Target, a PDZ domain-containing protein from Rhabditida: MEEDRMGMRTQSETIEIMKDEKGLVGISIGGGHPFCPCVYVVQIFDKSPAEVDGSYYYWAADIMYESSPQTRRARTGRWIRAGDEVVAVNGITVKGERKSAVAQLIQCSTNPVKVSLS

Starting design, a 71-residue minibinder: SPESAEEEKARAIYRVLKKYGGIDKSEETIQNLLNENLGMPFSAAQVKEIISIIRKDGLSPESLRFLFIRV

Co-folded model of the target and the binder:
Amino acid sequence: MEEDRMGMRTQSETIEIMKDEKGLVGISIGGGHPFCPCVYVVQIFDKSPAEVDGSYYYWAADIMYESSPQTRRARTGRWIRAGDEVVAVNGITVKGERKSAVAQLIQCSTNPVKVSLS
Amino acid sequence: SPESAEEEKARAIYRVLKKYGGIDKSEETIQNLLNENLGMPFSAAQVKEIISIIRKDGLSPESLRFLFIRV
Repeated sequence: MEEDRMGMRTQSETIEIMKDEKGLVGISIGGGHPFCPCVYVVQIFDKSPAEVDGSYYYWAADIMYESSPQTRRARTGRWIRAGDEVVAVNGITVKGERKSAVAQLIQCSTNPVKVSLS
Repeated sequence: SPESAEEEKARAIYRVLKKYGGIDKSEETIQNLLNENLGMPFSAAQVKEIISIIRKDGLSPESLRFLFIRV
């Protein structure tokens, strides 16, 4: 992982998650401008892609991703959890955005949705 | 519906804070009250957001209505 621009240690990892037939990844988010600069995961809904796709994610990372061991280990060791900060959606940094704007990025995304977590 | 579940949780938060005299207390105390009364962990970030909303818009069901969005 890498330090941020202030020398503080930070870790972020990107996951790919498929929306279900209703267009949902199956999380709730909170925070965001104007009350909080951070948008965070509040809840993972039972039997949603956010809950169940983790095992497939680890399998896919091991089999299909030809990468450095460090990248592969990071992806296989990390999946979305309640309390995670959402730092980017599809490469678009979301610090300081309203939570409705972050929700819209996810809602309007094609599959897979790339979510960067801290 | 998903909106009903999120709105119900926000309303539950309102009831706990109303019962215990609002947010004129430490963040740690608010966190503990929410955790104990709602039976689930609240992070420091969630507590800060709740406090910020209440400081700006007041303690009411309306101010907390859109605290969470399902995606």

The site centres on the target's Ile27–Gly30 strand, with the Val25–Gly26 loop at one end and a helix bearing Lys99, Ala103, Ile106 and Gln107 alongside. Target Phe35, Tyr40, Val42 and Phe45 lie nearby. All structures and outcomes here are computed predictions, untested by experiment. Each round edits the baseline, the best design so far, and edits carry forward only where stated.

Round 1. What does p.Ser52Asn/p.Phe68Ile/p.Arg70His do? These binder residues rest on target Phe35, Val42 and Phe45, respectively.

Result: The design is a poorer predicted binder. It has no reliable placement, so contacts cannot explain the loss.

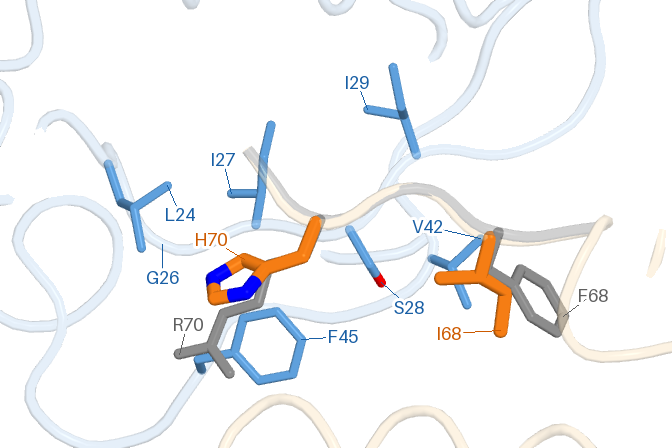
Edits p.Arg70His/p.Phe68Ile near target Val42 and Phe45, with old side chains gray, new ones orange and target residues blue. These views use one predicted model apiece and draw its polar contacts as dashes; the text follows the consensus of the predictions, so the two can differ.

Round 2. How does p.Gln46Phe/p.Glu49Met/p.Ile69Tyr fare? Binder Gln46 touches target Tyr40, while Glu49 hydrogen-bonds to target Gly31 and Tyr40 and salt-bridges to Lys99. Binder Ile69 pairs backbones with target Ile29 and lies against the helix.

Result: The modelled interface deteriorates, leaving the binder's position uncertain. Losing the salt bridge or crowding the helix could contribute.

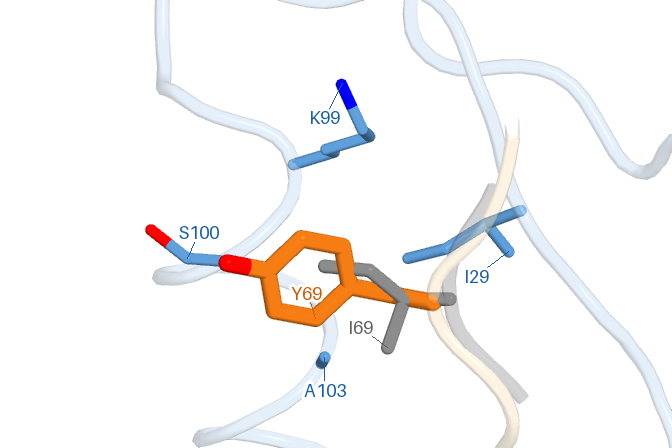
Edit p.Ile69Tyr beside target Ile29, Lys99, Ser100 and Ala103.

Round 3. What follows from p.Gln46Lys/p.Glu49Gln/p.Phe66Leu? Besides the Gln46 and Glu49 contacts, this involves binder Phe66, whose backbone hydrogen-bonds to target Lys99.

Result: This is a poorer predicted binder, with no dependable arrangement. Neutral glutamine cannot form the salt bridge, one possible cause.

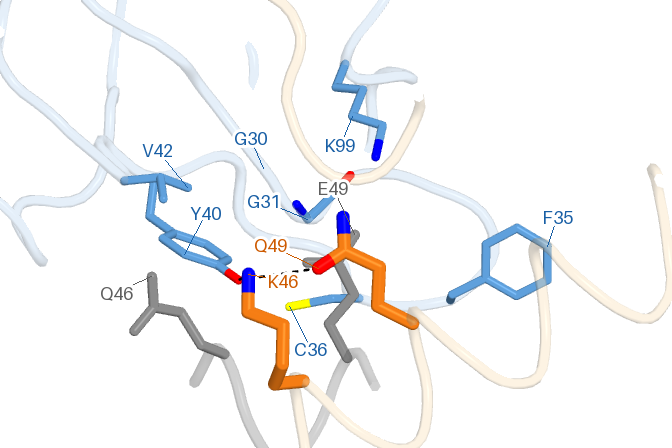
Edits p.Glu49Gln/p.Gln46Lys near target Tyr40 and Lys99.

Round 4. What about p.Gln46Val alone, where the binder's third helix meets target Tyr40?

Result: The modelled interface is essentially unchanged, and the baseline stays. Valine makes no lasting contact, suggesting that the glutamine contributes little.

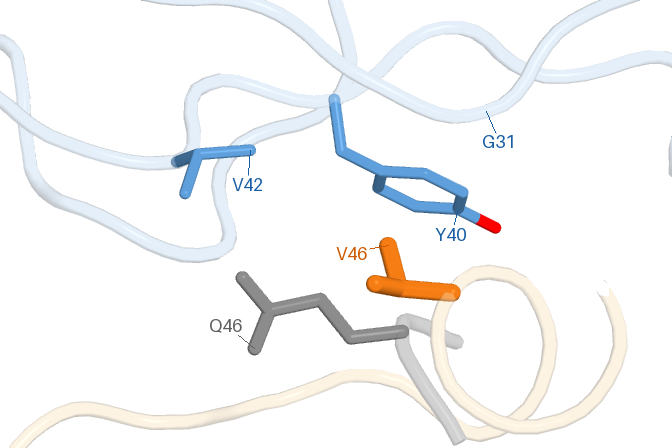
Edit p.Gln46Val near target Tyr40 and Val42.

Round 5. How does p.Gln46Asp/p.Glu49Lys/p.Arg70Gln perform? The old residues' main target partners are Tyr40, Lys99 and Phe45, respectively.

Result: The modelled interface deteriorates, and no trustworthy placement emerges. The new lysine may repel target Lys99.

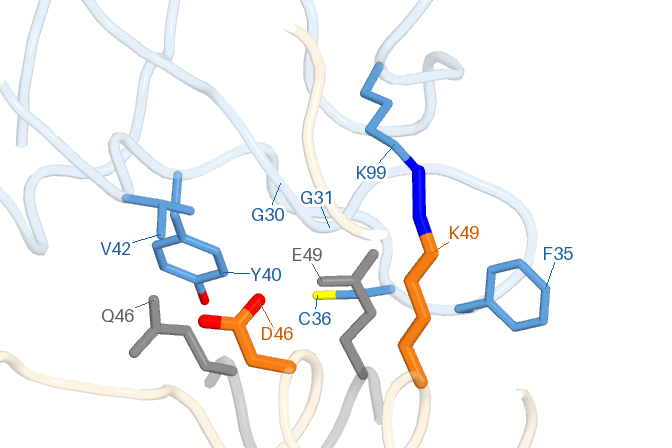
Edits p.Glu49Lys/p.Gln46Asp near target Tyr40 and Lys99.

Round 6. What comes of p.Ala5Pro/p.Lys9Pro/p.Ile53Phe? Binder Ala5 has no regular partner, Lys9 grazes target Val42 and Gln43, and Ile53 leans on target Phe35.

Result: The design is a better predicted binder, and all three edits carry forward. The new residues make little contact, while binder Lys48 reaches target Phe35 and Glu49 loses its bond to target Gly31. Contacts do not explain the gain, though prolines might stiffen the binder's N-terminal region.

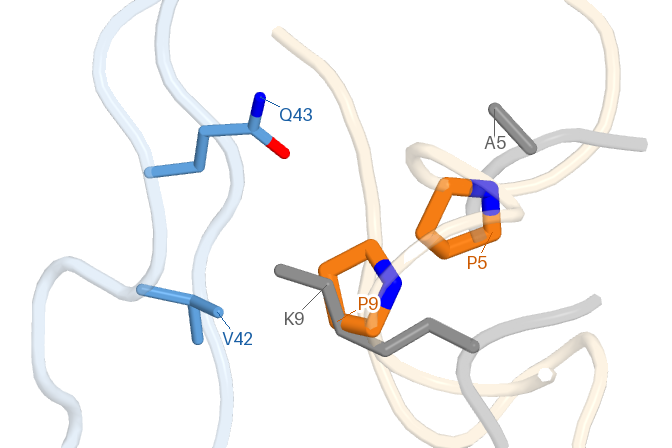
Edits p.Lys9Pro/p.Ala5Pro near target Val42 and Gln43.

Round 7. What does p.Met40Ile/p.Gln46Met/p.Phe66Pro change? Binder Met40 lacks a consistent partner, Gln46 now hydrogen-bonds to target Tyr40, and Phe66 brushes target Lys99.

Result: The modelled interface improves, making this the baseline. Binder Ile40 meets target Val42, and Met46 spreads over target Gly30, Cys36 and Tyr40. Binder Pro66 has no steady partner, and the Lys48 contact and Leu67's backbone bond to target Lys99 disappear. Added nonpolar packing plausibly outweighs these losses.

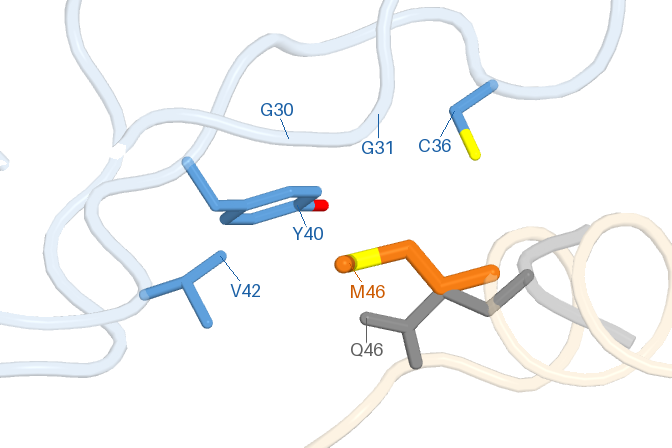
Edit p.Gln46Met beside target Gly30, Cys36 and Tyr40.

Round 8. How does p.Glu7Arg/p.Pro41Asn/p.Phe53Trp compare? Binder Glu7 makes a backbone hydrogen bond to target Gln43, Pro41 sits on target Gly83, and Phe53 skims target Phe35.

Result: It is a much poorer predicted binder. The bond and the proline's packing dwindle to glancing contacts, a likely cost, and tryptophan adds no packing.

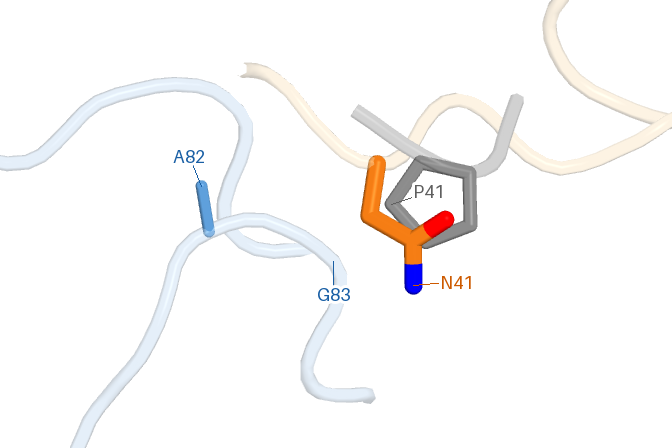
Edit p.Pro41Asn beside target Ala82 and Gly83.

Round 9. What happens with p.Ser43Glu/p.Glu49Tyr/p.Ile69Lys? Binder Ser43 grazes target Tyr40, Glu49 engages target Phe35 and Lys99, and Ile69 lies against target Lys99, Ser100 and Ala103.

Result: The modelled interface deteriorates sharply. Binder Tyr49 hydrogen-bonds to the backbone of target Pro34 and Phe35, but the salt bridge is gone. Binder Lys69 keeps the strand pairing yet loses target Ser100, and its charge probably sits badly beside target Lys99.

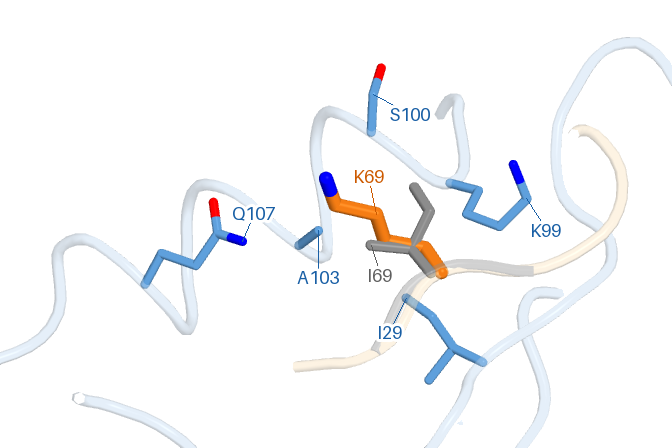
Edit p.Ile69Lys beside target Ile29, Lys99 and Ala103.

Round 10. What is the effect of p.Ser52Val, where the binder's third helix touches target Phe35?

Result: This edit alone gives a better predicted binder and joins the baseline. Valine keeps the same partner, and its nonpolar branches probably suit the aromatic ring better than a hydroxyl does.

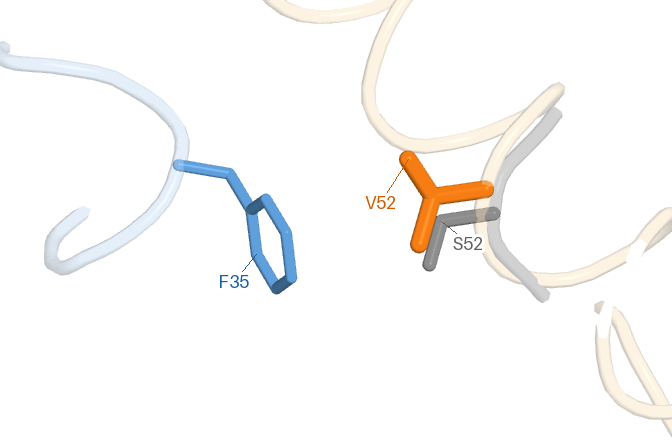
Edit p.Ser52Val beside target Phe35.

Round 11. Where does p.Ser1Phe/p.Glu6Met/p.Leu67Gln lead? Binder Ser1 has no stable contact, Glu6 rests on target Phe45 and hydrogen-bonds to the Asp46 backbone, and Leu67 skims target Ile29–Gly31 and Lys99.

Result: The modelled interface deteriorates greatly. Binder Phe1 reaches target Gln43 and Gln67 remains marginal, but Met6 loses the glutamate's contacts. Methionine cannot replace that polar bond, which may matter most.

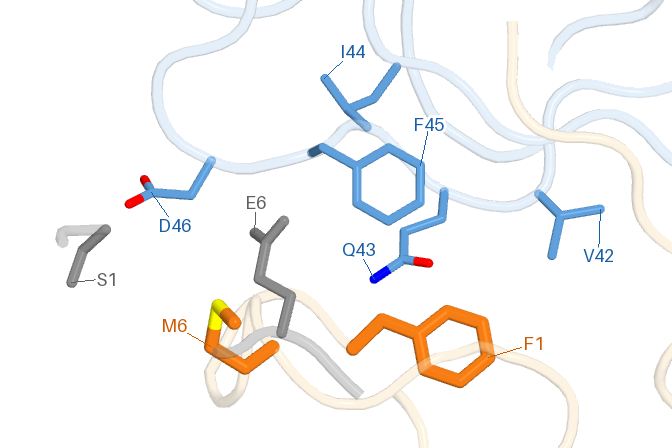
Edits p.Glu6Met/p.Ser1Phe near target Gln43, Phe45 and Asp46.

Round 12. What does p.Asp24Asn/p.Glu62Lys/p.Arg70His bring? Of these binder residues, only Arg70 steadily touches the target, at Phe45.

Result: The design is a poorer predicted binder. Histidine keeps target Phe45 and adds Gly26, while the other two stay clear, so contacts offer no evident explanation.

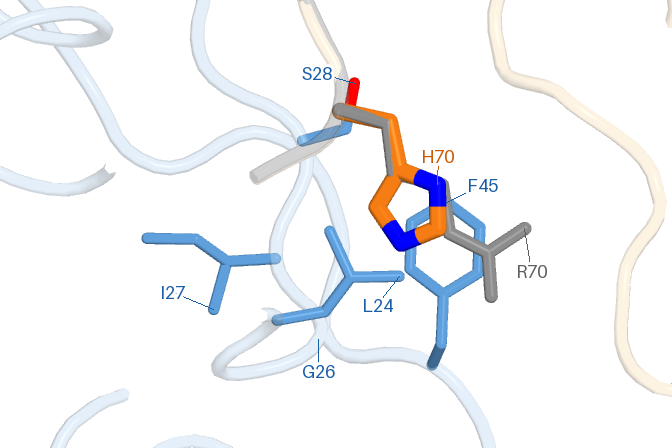
Edit p.Arg70His beside target Gly26 and Phe45.

Round 13. How does p.Pro9Gln/p.Ile40Met/p.Arg70His fare? Binder Pro9 now sits against target Val42 and Gln43, Ile40 against target Val42, and Arg70 against target Phe45.

Result: A far poorer predicted binder emerges. Binder Gln9 hydrogen-bonds to target Ser28 and Gln43, but Glu6 and Glu7 lose their hydrogen bonds, and Met40 makes only light contact. Both binder loops may have loosened.

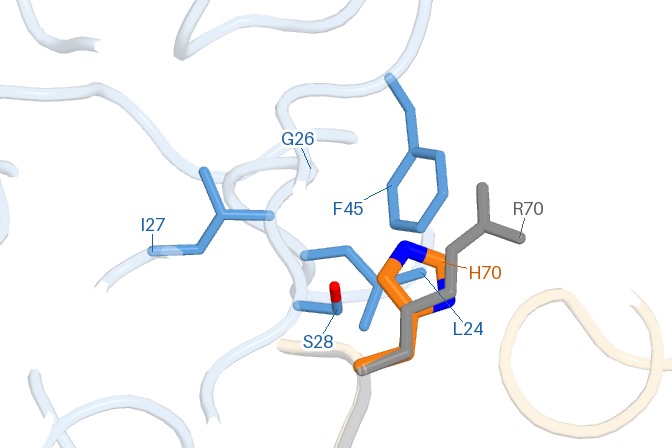
Edit p.Arg70His near target Gly26, Ser28 and Phe45.

Round 14. What about p.Phe42Asp/p.Arg70Phe/p.Val71Phe? Binder Phe42 covers target Val42, and Arg70 touches target Phe45. The binder's terminal Val71 bonds to the backbone of target Val25 and Ile27, with its side chain among Ile27, Ala103, Ile106 and Gln107.

Result: The modelled interface deteriorates severely, with no credible placement. Phenylalanine may overfill the terminal pocket, and aspartate is ill suited to a nonpolar patch.

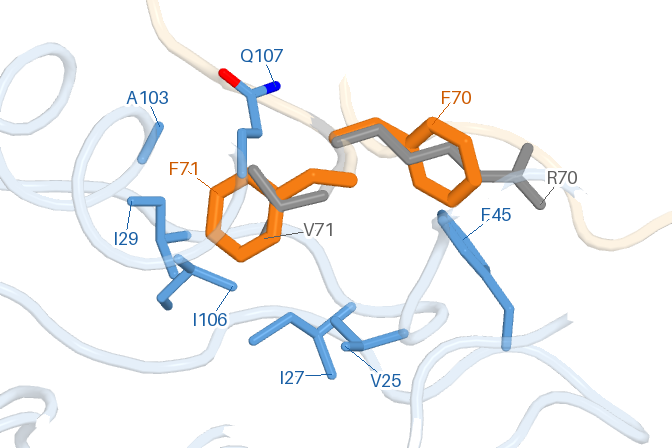
Edits p.Val71Phe/p.Arg70Phe near target Ile27, Phe45 and Ile106.

Round 15. What follows from p.Glu7Arg/p.Glu8Ser/p.Val71Tyr? Binder Glu7 bonds to target Gln43, Glu8 grazes it, and Val71 occupies the pocket.

Result: This is a much poorer predicted binder. The binder shifts, and Arg7 and Ser8 lose contact. Its Tyr71 keeps the backbone bonds but trades packing on target Ile27 and Ile106 for Ile29, suggesting the ring is too large.

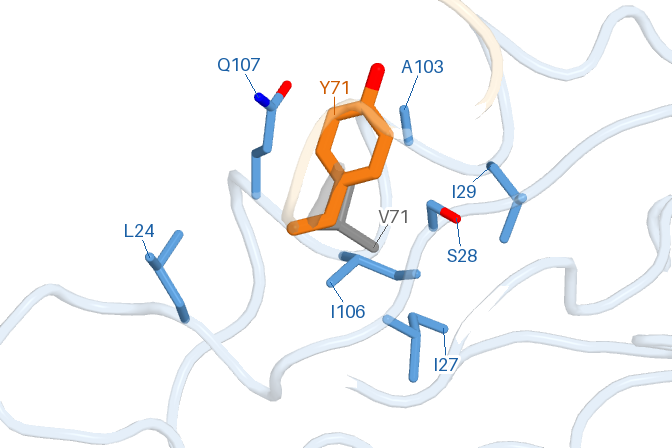
Edit p.Val71Tyr among target Ile27, Ile29, Ala103 and Gln107.

Round 16. How does p.Ser43Val/p.Leu67Asp/p.Arg70Tyr perform? Binder Ser43 lightly touches target Tyr40, Leu67 skims target Ile29–Gly31 and Lys99, and Arg70 rests on target Phe45.

Result: The modelled interface deteriorates markedly. Binder Asp67 gains a backbone bond to target Lys99, and Tyr70 adds target Ser28. However, binder Glu6 loses its Phe45 packing and Asp46 bond, and Ile40 leaves target Val42, which may account for the decline.

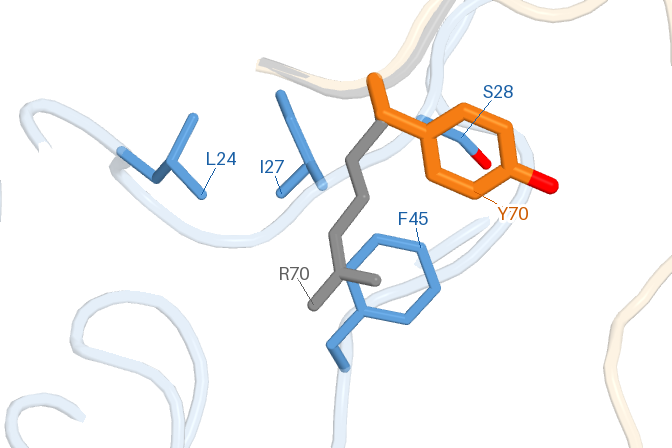
Edit p.Arg70Tyr beside target Ser28 and Phe45.

Round 17. What comes of p.Glu8Ala/p.Pro9Gln/p.Arg70His? Binder Glu8 brushes target Gln43, Pro9 lies on target Val42 and Gln43, and Arg70 meets target Phe45.

Result: The design is a far poorer predicted binder. As in round 13, binder Gln9 forms hydrogen bonds while Glu6 and Glu7 lose theirs. Proline may position this loop, although both rounds also carry His70.

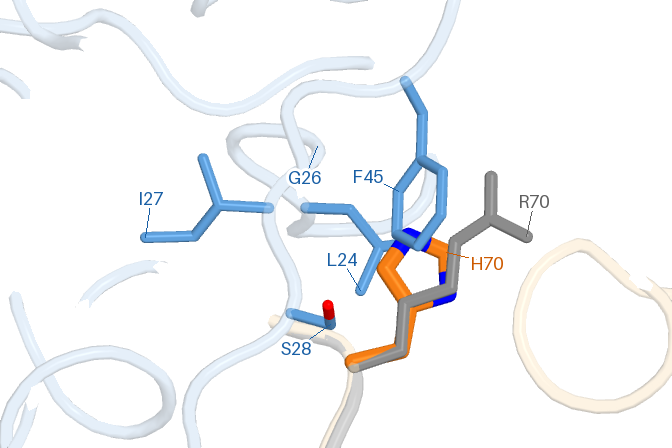
Edit p.Arg70His near target Gly26, Ile27 and Phe45.

Round 18. What does p.Ser1Ala/p.Phe42Tyr/p.Val71Ala do? Binder Ser1 has no regular partner, Phe42 covers target Val42, and Val71 fills the pocket.

Result: The modelled interface deteriorates. Binder Tyr42 keeps its partner, and Ala71 retains backbone bonding but no longer packs against target Ile27 or Gln107. Alanine probably underfills the pocket.

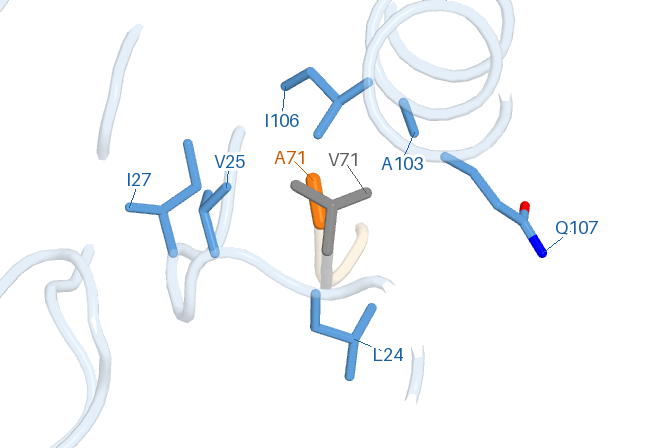
Edit p.Val71Ala among target Ile27, Ala103 and Ile106.

The best design combines rounds 6, 7 and 10. It is a far better predicted binder than the start, with a confidently modelled interface: SPESPEEEPARAIYRVLKKYGGIDKSEETIQNLLNENLGIPFSAAMVKEIIVFIRKDGLSPESLRPLFIRV

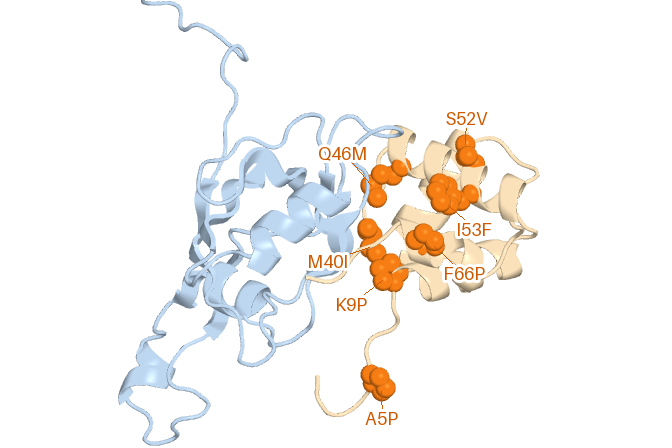
The final complex, with the target pale blue, the binder pale orange and side chains that differ from the start as orange spheres.

The predictions favor a binder tail that pairs with the target strand, with medium-sized, branched nonpolar residues at Ile69 and Val71. They also favor nonpolar cover, with binder Ile40, Phe42 and Phe68 on target Val42, Met46 on target Cys36 and Tyr40, and Val52 on target Phe35. Binder Glu49 supplies a negative charge for target Lys99, while Glu6, Glu7 and Pro9 hold the target's Val42–Asp46 stretch.

They disfavor rings or alanine at binder position 71, losing the acid at 49, lysine or tyrosine at 69, and replacing Arg70 or Pro9. These warnings come from combined edits and remain inferences, since only the gain from Val52 is isolated.